The starting design was a 123-residue nanobody directed at a polyketide synthase from Streptomycetaceae, possibly a single domain of it. It lay across a largely helical surface, making contact through all three CDRs and part of its framework.

Target sequence: MSTDSLTTLRGELATMSGDEAIVLIEDKVAELAAAVLHTSVDRIDRTSRLDLLGIDSLMFLELSTALHRHLGCDIPTLELMGAAHLPDIAKRALHRIQRPGSPDPTTTVAVPERSEHA

Starting nanobody: QVQLVETGGGLVQAGGSLRLSCVASGGISSFYRMGWFRQAPGKERDFVAGIRKRGGSTYYQDSVKGRFTISRDNAKNTVYLQMNSLKPEDTAVYYCKAEGTVLGSPPEFYEVWGRGTLVTVSS

The two are predicted to dock like this:
Amino acid sequence: MSTDSLTTLRGELATMSGDEAIVLIEDKVAELAAAVLHTSVDRIDRTSRLDLLGIDSLMFLELSTALHRHLGCDIPTLELMGAAHLPDIAKRALHRIQRPGSPDPTTTVAVPERSEHA
Amino acid sequence: QVQLVETGGGLVQAGGSLRLSCVASGGISSFYRMGWFRQAPGKERDFVAGIRKRGGSTYYQDSVKGRFTISRDNAKNTVYLQMNSLKPEDTAVYYCKAEGTVLGSPPEFYEVWGRGTLVTVSS
């Protein structure tokens, strides 16, 4: 189950210092960015802005979707486009990962569901 | 298809040592991180140690720092956990984990877990 993977990640992050946790998340973001660019993660200049690495608007959407899907992070595409570099994105992502275990009415997603029966 | 196999578990007296091995059938160079987790009876699976591909740096849960050492041998496709000064509270099933990415639109993470190896530390 994908929720088991995210639960494991959160537990792991809880046992780390803040600096170690940021480095771990930065690696994950770099892996996703490299995959979006179809390049090796070793070729990602982590001090460069993502748009300067060649990530266009469609690729930013793909990255945002992957971050949501795999890390539980809701970082809007526009926010990613304005981010300074990978470490900045990693800090934003880590902050969001560490909050979802405690429901907050302002951050809880209320999704209306329609019941359909055949 | 990658599989992880842990070996080296067993029964040991407190103060003793064990070395766990995790062999990856597809090699370890494609993973950006590998690590060890443990699950004691009635407890959640807890992180123990990790090793990054980039830079090879290691990191540890506080309770094992100075006693446990994670390392890797790319030629043998193996990650090790050297466990020294073992305590009864280290008793658990130890699991190896590897993390990689799959290209796609959007890209995806994948995780591989081993089946686990039991470590029992008697007092």

CDR3 spanned target Lys28, Leu32, Ala35 and His70, CDR1 met target Glu12, Lys28 and Glu31, and CDR2 reached target Met16, Asp27 and Arg46. Numbering is sequential along each chain and follows no antibody scheme. The structures were modelled, so every effect on binding is a prediction, not a measurement. Each step made substitutions in the template, the best nanobody so far, and was compared with it.

The first step was S105D+P107K in CDR3. Ser105 had hydrogen-bonded to target Glu62, and Pro107 had rested on target Leu32, Ala35, Val36 and Ala66. The variant's predicted hold on the target was weaker, and it was dropped. No reliable pose emerged. An acid beside a glutamate and a charge on a nonpolar patch were both plausible causes.

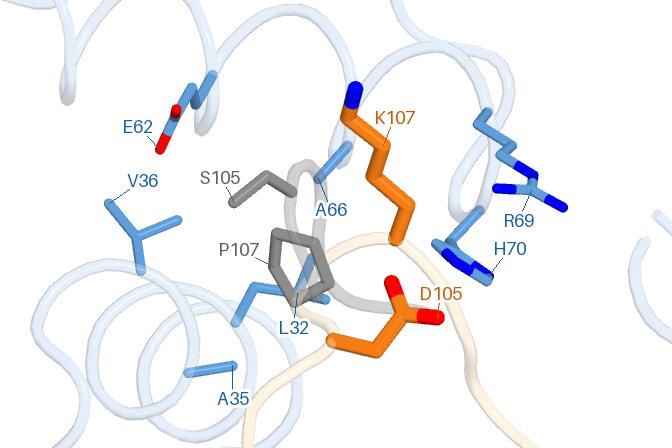
S105D+P107K near target Leu32, Val36 and Glu62, with old side chains gray, new ones orange and target residues blue. The close-ups each come from a single predicted structure, whose polar contacts are dashed; the text counts only contacts that most of the models share.

R33Y+F109D replaced CDR1's Arg33, which had paired with target Glu12, and CDR3's Phe109, which had packed against target Lys28, Leu32 and His70. Interaction was predicted to be strongly disfavoured, so the template stayed. The model could not place the variant confidently, perhaps because a salt bridge and a hydrophobic contact went at once.

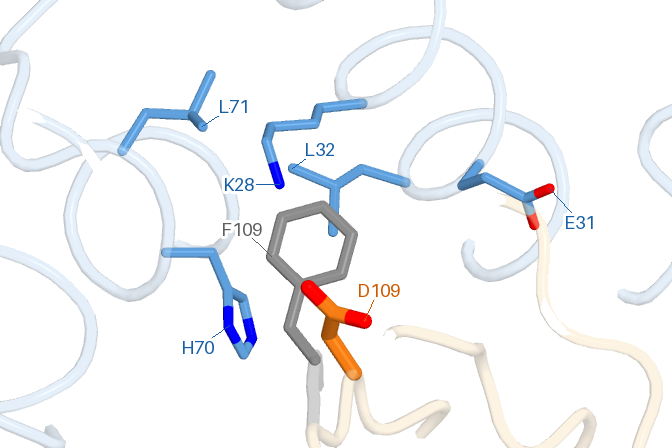
F109D with target Lys28, Leu32 and His70.

R54E+P106Q changed CDR2's Arg54, which had leaned on target Arg46 despite their like charges, and CDR3's Pro106, which had touched target Thr65 and Ala66. The modelled interaction was weakened, and neither substitution was kept. Glu54 lay near target Asp42, apparently trading one repulsion for another, while Gln106 found no stable contact.

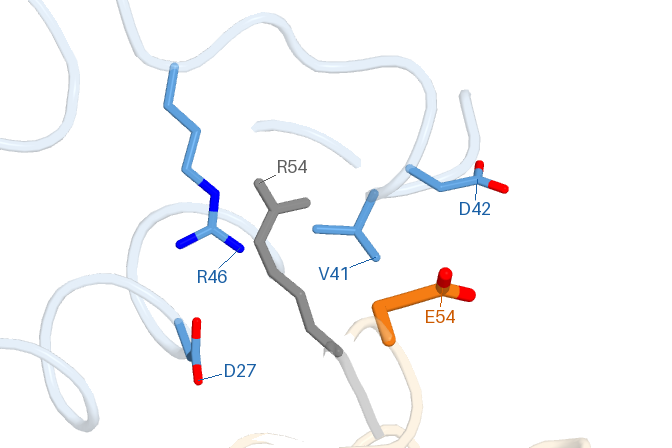
R54E with target Asp42 and Arg46.

L103M+F109G altered Leu103, the CDR3 contact with target Ala35, and Phe109, which lay against target Leu32 and its neighbours. The computed hold was weaker, and the template stood. Met103 additionally reached target His38, but Gly109 offered only a backbone hydrogen bond to target His70, and binder Thr101 lost its bond to target Glu31. The missing side-chain packing at 109 probably outweighed any gain.

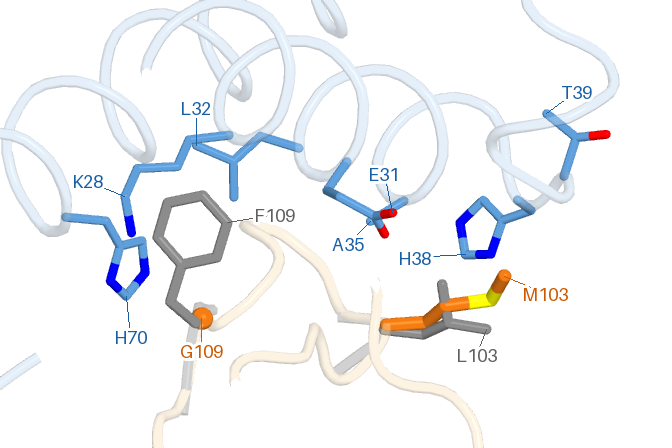
L103M+F109G with target Leu32, Ala35, His38 and His70.

Y32M+F109R removed two rings that had touched target Lys28: CDR1's Tyr32, which also hydrogen-bonded to it and contacted target Glu31, and Phe109. Binding was predicted to be heavily disfavoured, and the pair was discarded. The pose was uncertain. Arginine may have been ill suited to a site flanked by leucine and lysine.

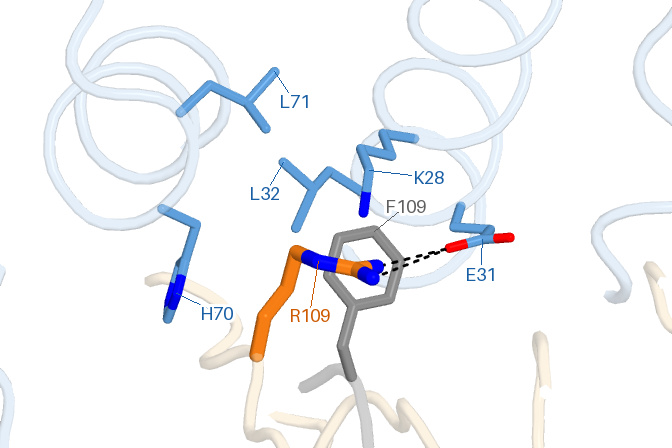
F109R with target Lys28, Leu32 and His70.

Y32Q+F109L replaced the same two rings beside target Lys28. The predicted interaction was strengthened, and this variant became the template. Leu109 kept the phenylalanine's packing partners and added a backbone hydrogen bond to target His70, suggesting that a smaller hydrophobe sufficed. Gln32 touched only target Glu31. Binder Arg33 switched its salt bridge from target Glu12 to Glu31, binder Thr101 lost its hydrogen bond there, and binder Tyr59 reached target Glu20. Neither substitution could be credited alone.

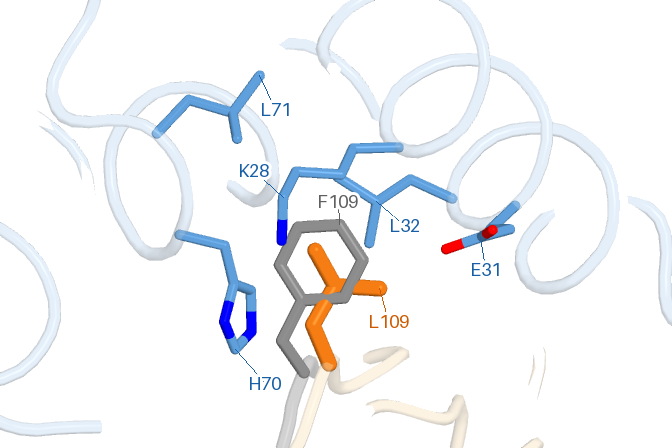
F109L with target Lys28, Leu32 and His70.

Y59F+T101V took the hydroxyls from CDR2's Tyr59, which had rested on target Met16 and Glu20, and CDR3's Thr101, which had touched target Glu31. The modelled hold was stronger, and both were carried forward. The packing partners were unchanged and binder Lys65 lost a salt bridge to target Glu20, so the contacts did not explain the gain. Covering hydroxyls with no hydrogen bond to the target may have been costly.

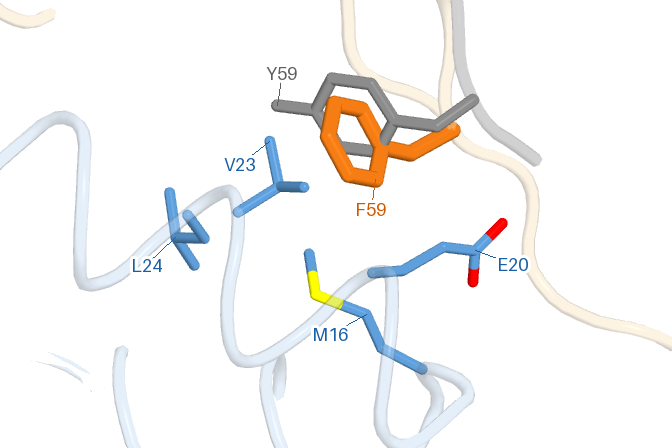
Y59F with target Met16, Glu20, Val23 and Leu24.

R52P+P107E changed CDR2's Arg52, which had paired with target Asp27 and touched Val23, and Pro107, then on target Ala35 and Val36. Interaction was expected to be sharply disfavoured, leaving the template in place. The nanobody shifted: Pro52 made no lasting contact, and Glu107 lay against target Thr65 instead. Proline may have distorted CDR2, and glutamate probably suited the nonpolar patch poorly.

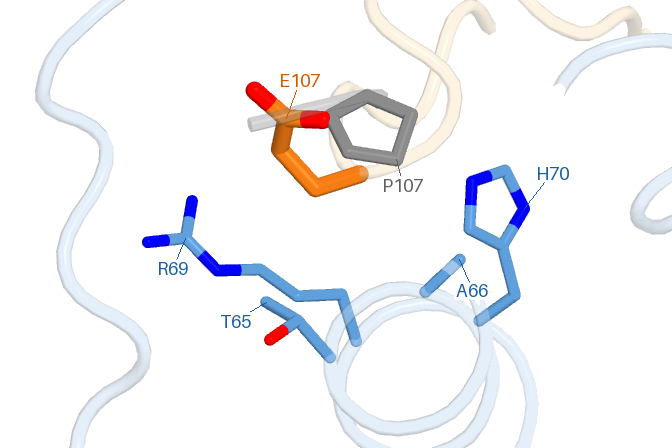
P107E near target Thr65, Ala66 and His70, with the earlier binder laid onto the variant's pose.

R33I+F59Y replaced Arg33, now paired with target Glu31 and lying along Leu24 and Lys28, and restored the hydroxyl to Phe59, beside target Met16 and Glu20. The computed interaction was greatly weakened, and the variant was set aside without a dependable pose. Tyr59 had been tolerated earlier, which pointed to losing the arginine as the larger problem.

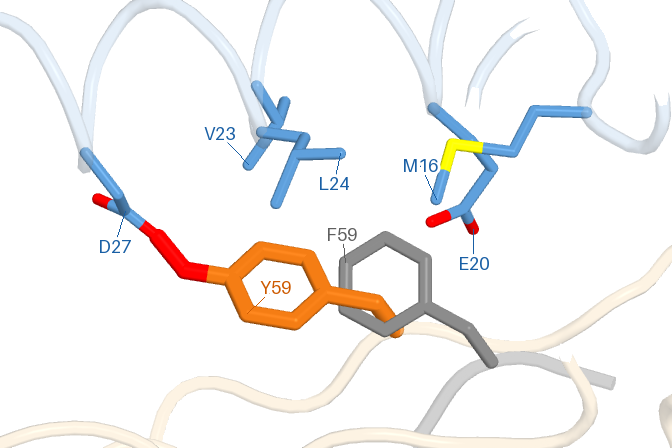
F59Y with target Met16, Glu20 and Val23.

K97M+E99D altered two CDR3 residues: Lys97 had grazed target Thr8 and Glu12, and Glu99 had paired with target Lys28. The predicted hold was far weaker, and neither was adopted. Met97 had no consistent partner. Asp99 kept the salt bridge but lay near target Glu31, while binder Arg33 swung back to target Glu12 and binder Glu111 lost its bond to target Ser5. The pair seemed to upset a network of charges.

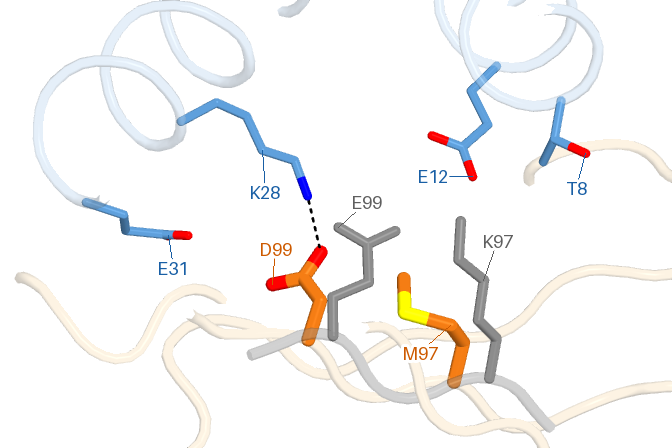
K97M+E99D with target Thr8, Glu12, Lys28 and Glu31.

F59K+L103W replaced Phe59, on target Met16 and Glu20, and Leu103, on target Ala35. Binding was computed to be strongly disfavoured, and the template remained. Trp103 spread onto target His38 and Thr39, but Lys59 only brushed target Met16 and Leu24. Extra reach at 103 apparently could not make up for the lost ring.

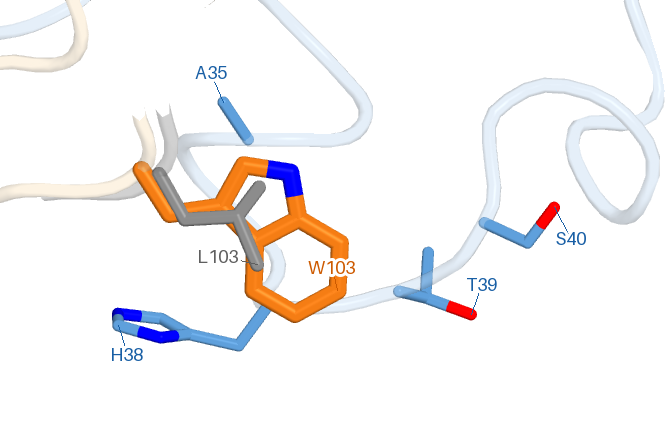
L103W with target Ala35, His38 and Thr39.

R33Y+P107N exchanged Arg33, the partner of target Glu31, and Pro107, which had covered target Ala35 and Val36. The predicted interaction was much weakened, and the pair was rejected. No pose was trustworthy. Tyrosine could not supply the charge, and asparagine was probably a poor substitute for a rigid, nonpolar ring.

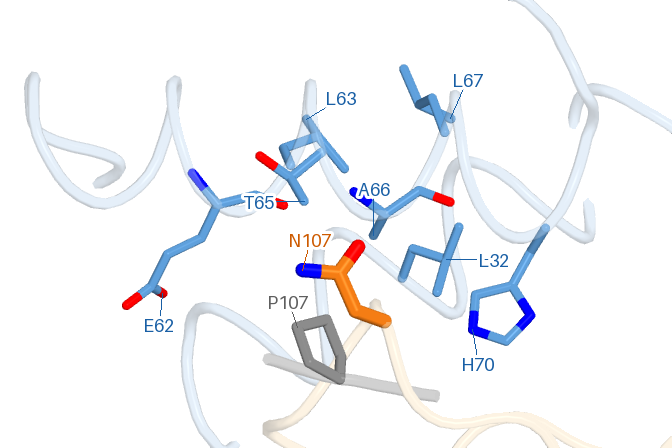
P107N near target Leu32, Ala66 and His70, with the variant laid onto the template's pose.

R33Y+V101R changed two residues that had contacted target Glu31, Arg33 by a salt bridge and Val101 by packing. The expected hold was far weaker, so the template was retained. With no settled pose, there was no sign that an arginine in CDR3 could stand in for the one in CDR1.

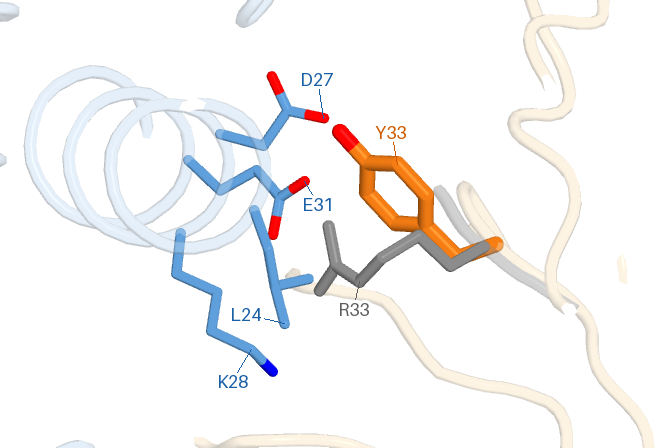
R33Y near target Asp27, Lys28 and Glu31, with the variant laid onto the template's pose.

R33H+P106R again replaced Arg33 at target Glu31, along with Pro106, which had no regular target contact in this template. Interaction was predicted to be severely disfavoured, and both were dropped. The placement was unreliable. Histidine, shorter and mostly neutral, was unlikely to sustain the salt bridge, and losing the proline may have loosened CDR3.

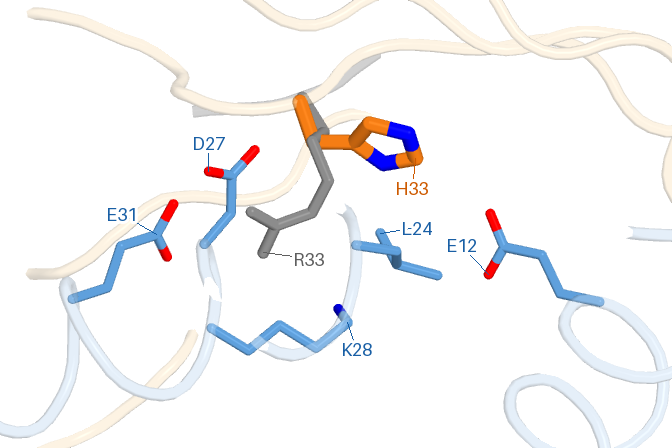
R33H with target Leu24, Asp27, Lys28 and Glu31.

R33H+R54V removed Arg33 from target Glu31 and Arg54 from beside target Arg46. The modelled interaction was greatly weakened, and the template held. Again no convincing pose formed, so any relief of repulsion at 54 did not appear to offset the change at 33.

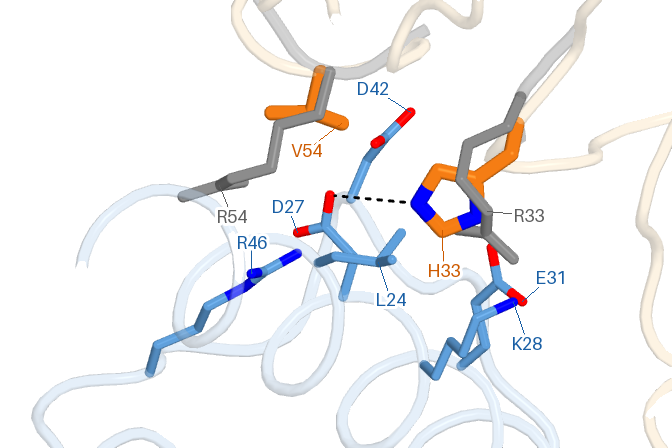
R33H+R54V with target Asp27, Glu31, Asp42 and Arg46.

V101R+E108D changed Val101, against target Glu31, and CDR3's Glu108, which had paired with target Arg69 and touched His70. The computed hold was much weaker, and the variant was not kept. Its pose was unresolved despite retaining Arg33. Arginine may have been too bulky at 101, or aspartate too short at 108.

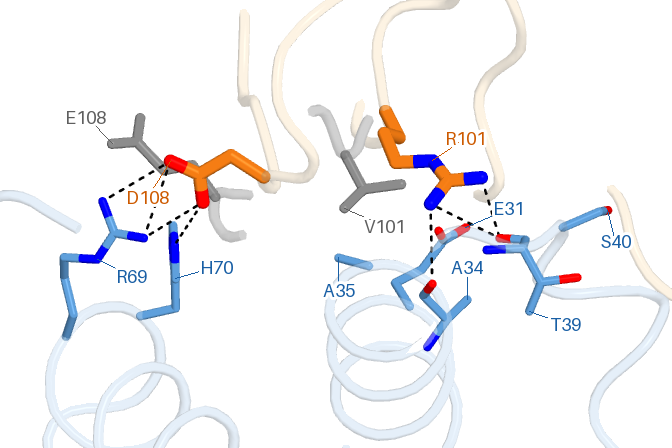
V101R+E108D with target Glu31, Arg69 and His70.

E99Q+L109Y replaced Glu99, the partner of target Lys28, and Leu109, which had nestled against target Lys28, Leu32 and His70. Binding was expected to be heavily disfavoured, and the template was unchanged. The model gave no firm placement. Glutamine could not form the salt bridge, and since phenylalanine had fitted at 109, any tyrosine penalty probably came from its hydroxyl.

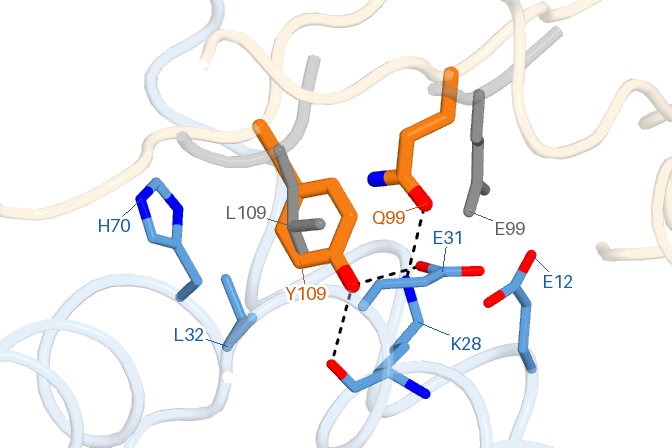
E99Q+L109Y with target Lys28, Leu32 and His70.

M34L+R52L changed CDR1's Met34, which had no stable target contact, and Arg52, which had paired with target Asp27 but lay near target Arg46. The predicted interaction was strengthened, and the variant became the template. Leu34 stayed out of contact and Leu52 packed on target Asp27. Binder Arg33 now bridged both target Asp27 and Glu31, and binder Phe59 extended onto target Val23 and Leu24. Leucine at 52 probably eased repulsion and freed the aspartate for Arg33, although Leu34 may have contributed.

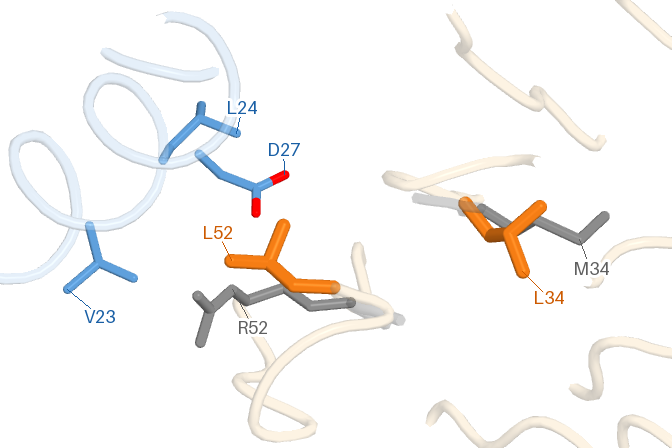
M34L+R52L with target Val23, Leu24 and Asp27.

That variant, Y32Q+M34L+R52L+Y59F+T101V+F109L, was the best overall, with a confidently modelled interface and far better predicted binding than the start.

Final nanobody: QVQLVETGGGLVQAGGSLRLSCVASGGISSFQRLGWFRQAPGKERDFVAGILKRGGSTFYQDSVKGRFTISRDNAKNTVYLQMNSLKPEDTAVYYCKAEGVVLGSPPELYEVWGRGTLVTVSS

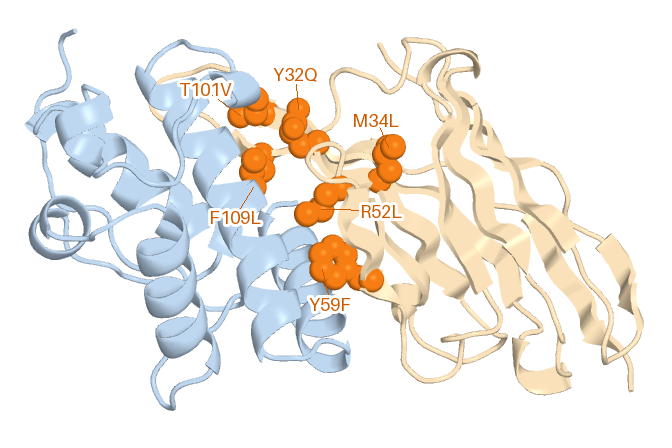
The final complex, target pale blue and nanobody pale orange, with side chains that differ from the start as orange spheres.

The predictions favoured a binder that matched the target's charges and covered its nonpolar patches. Binder Arg33 met target Asp27 and Glu31, and every variant lacking it fared far worse, though each carried a second substitution. Binder Lys97, Glu99 and Glu108 paired with target Glu12, Lys28 and Arg69, respectively, and variants that shortened or neutralised them did poorly.

For packing, the models favoured binder Phe59 over target Met16, Val23 and Leu24, Pro107 on target Leu32, Ala35 and Val36, and Leu109 among target Lys28, Leu32 and His70. Modest aliphatic side chains suited binder positions 52, 101 and 103, while framework Phe37 and Phe47 covered target Glu12. The changes to avoid, on this paired evidence, were charged or polar residues at binder positions 59, 107 and 109, glycine at 109, proline at 52 and arginine at 101.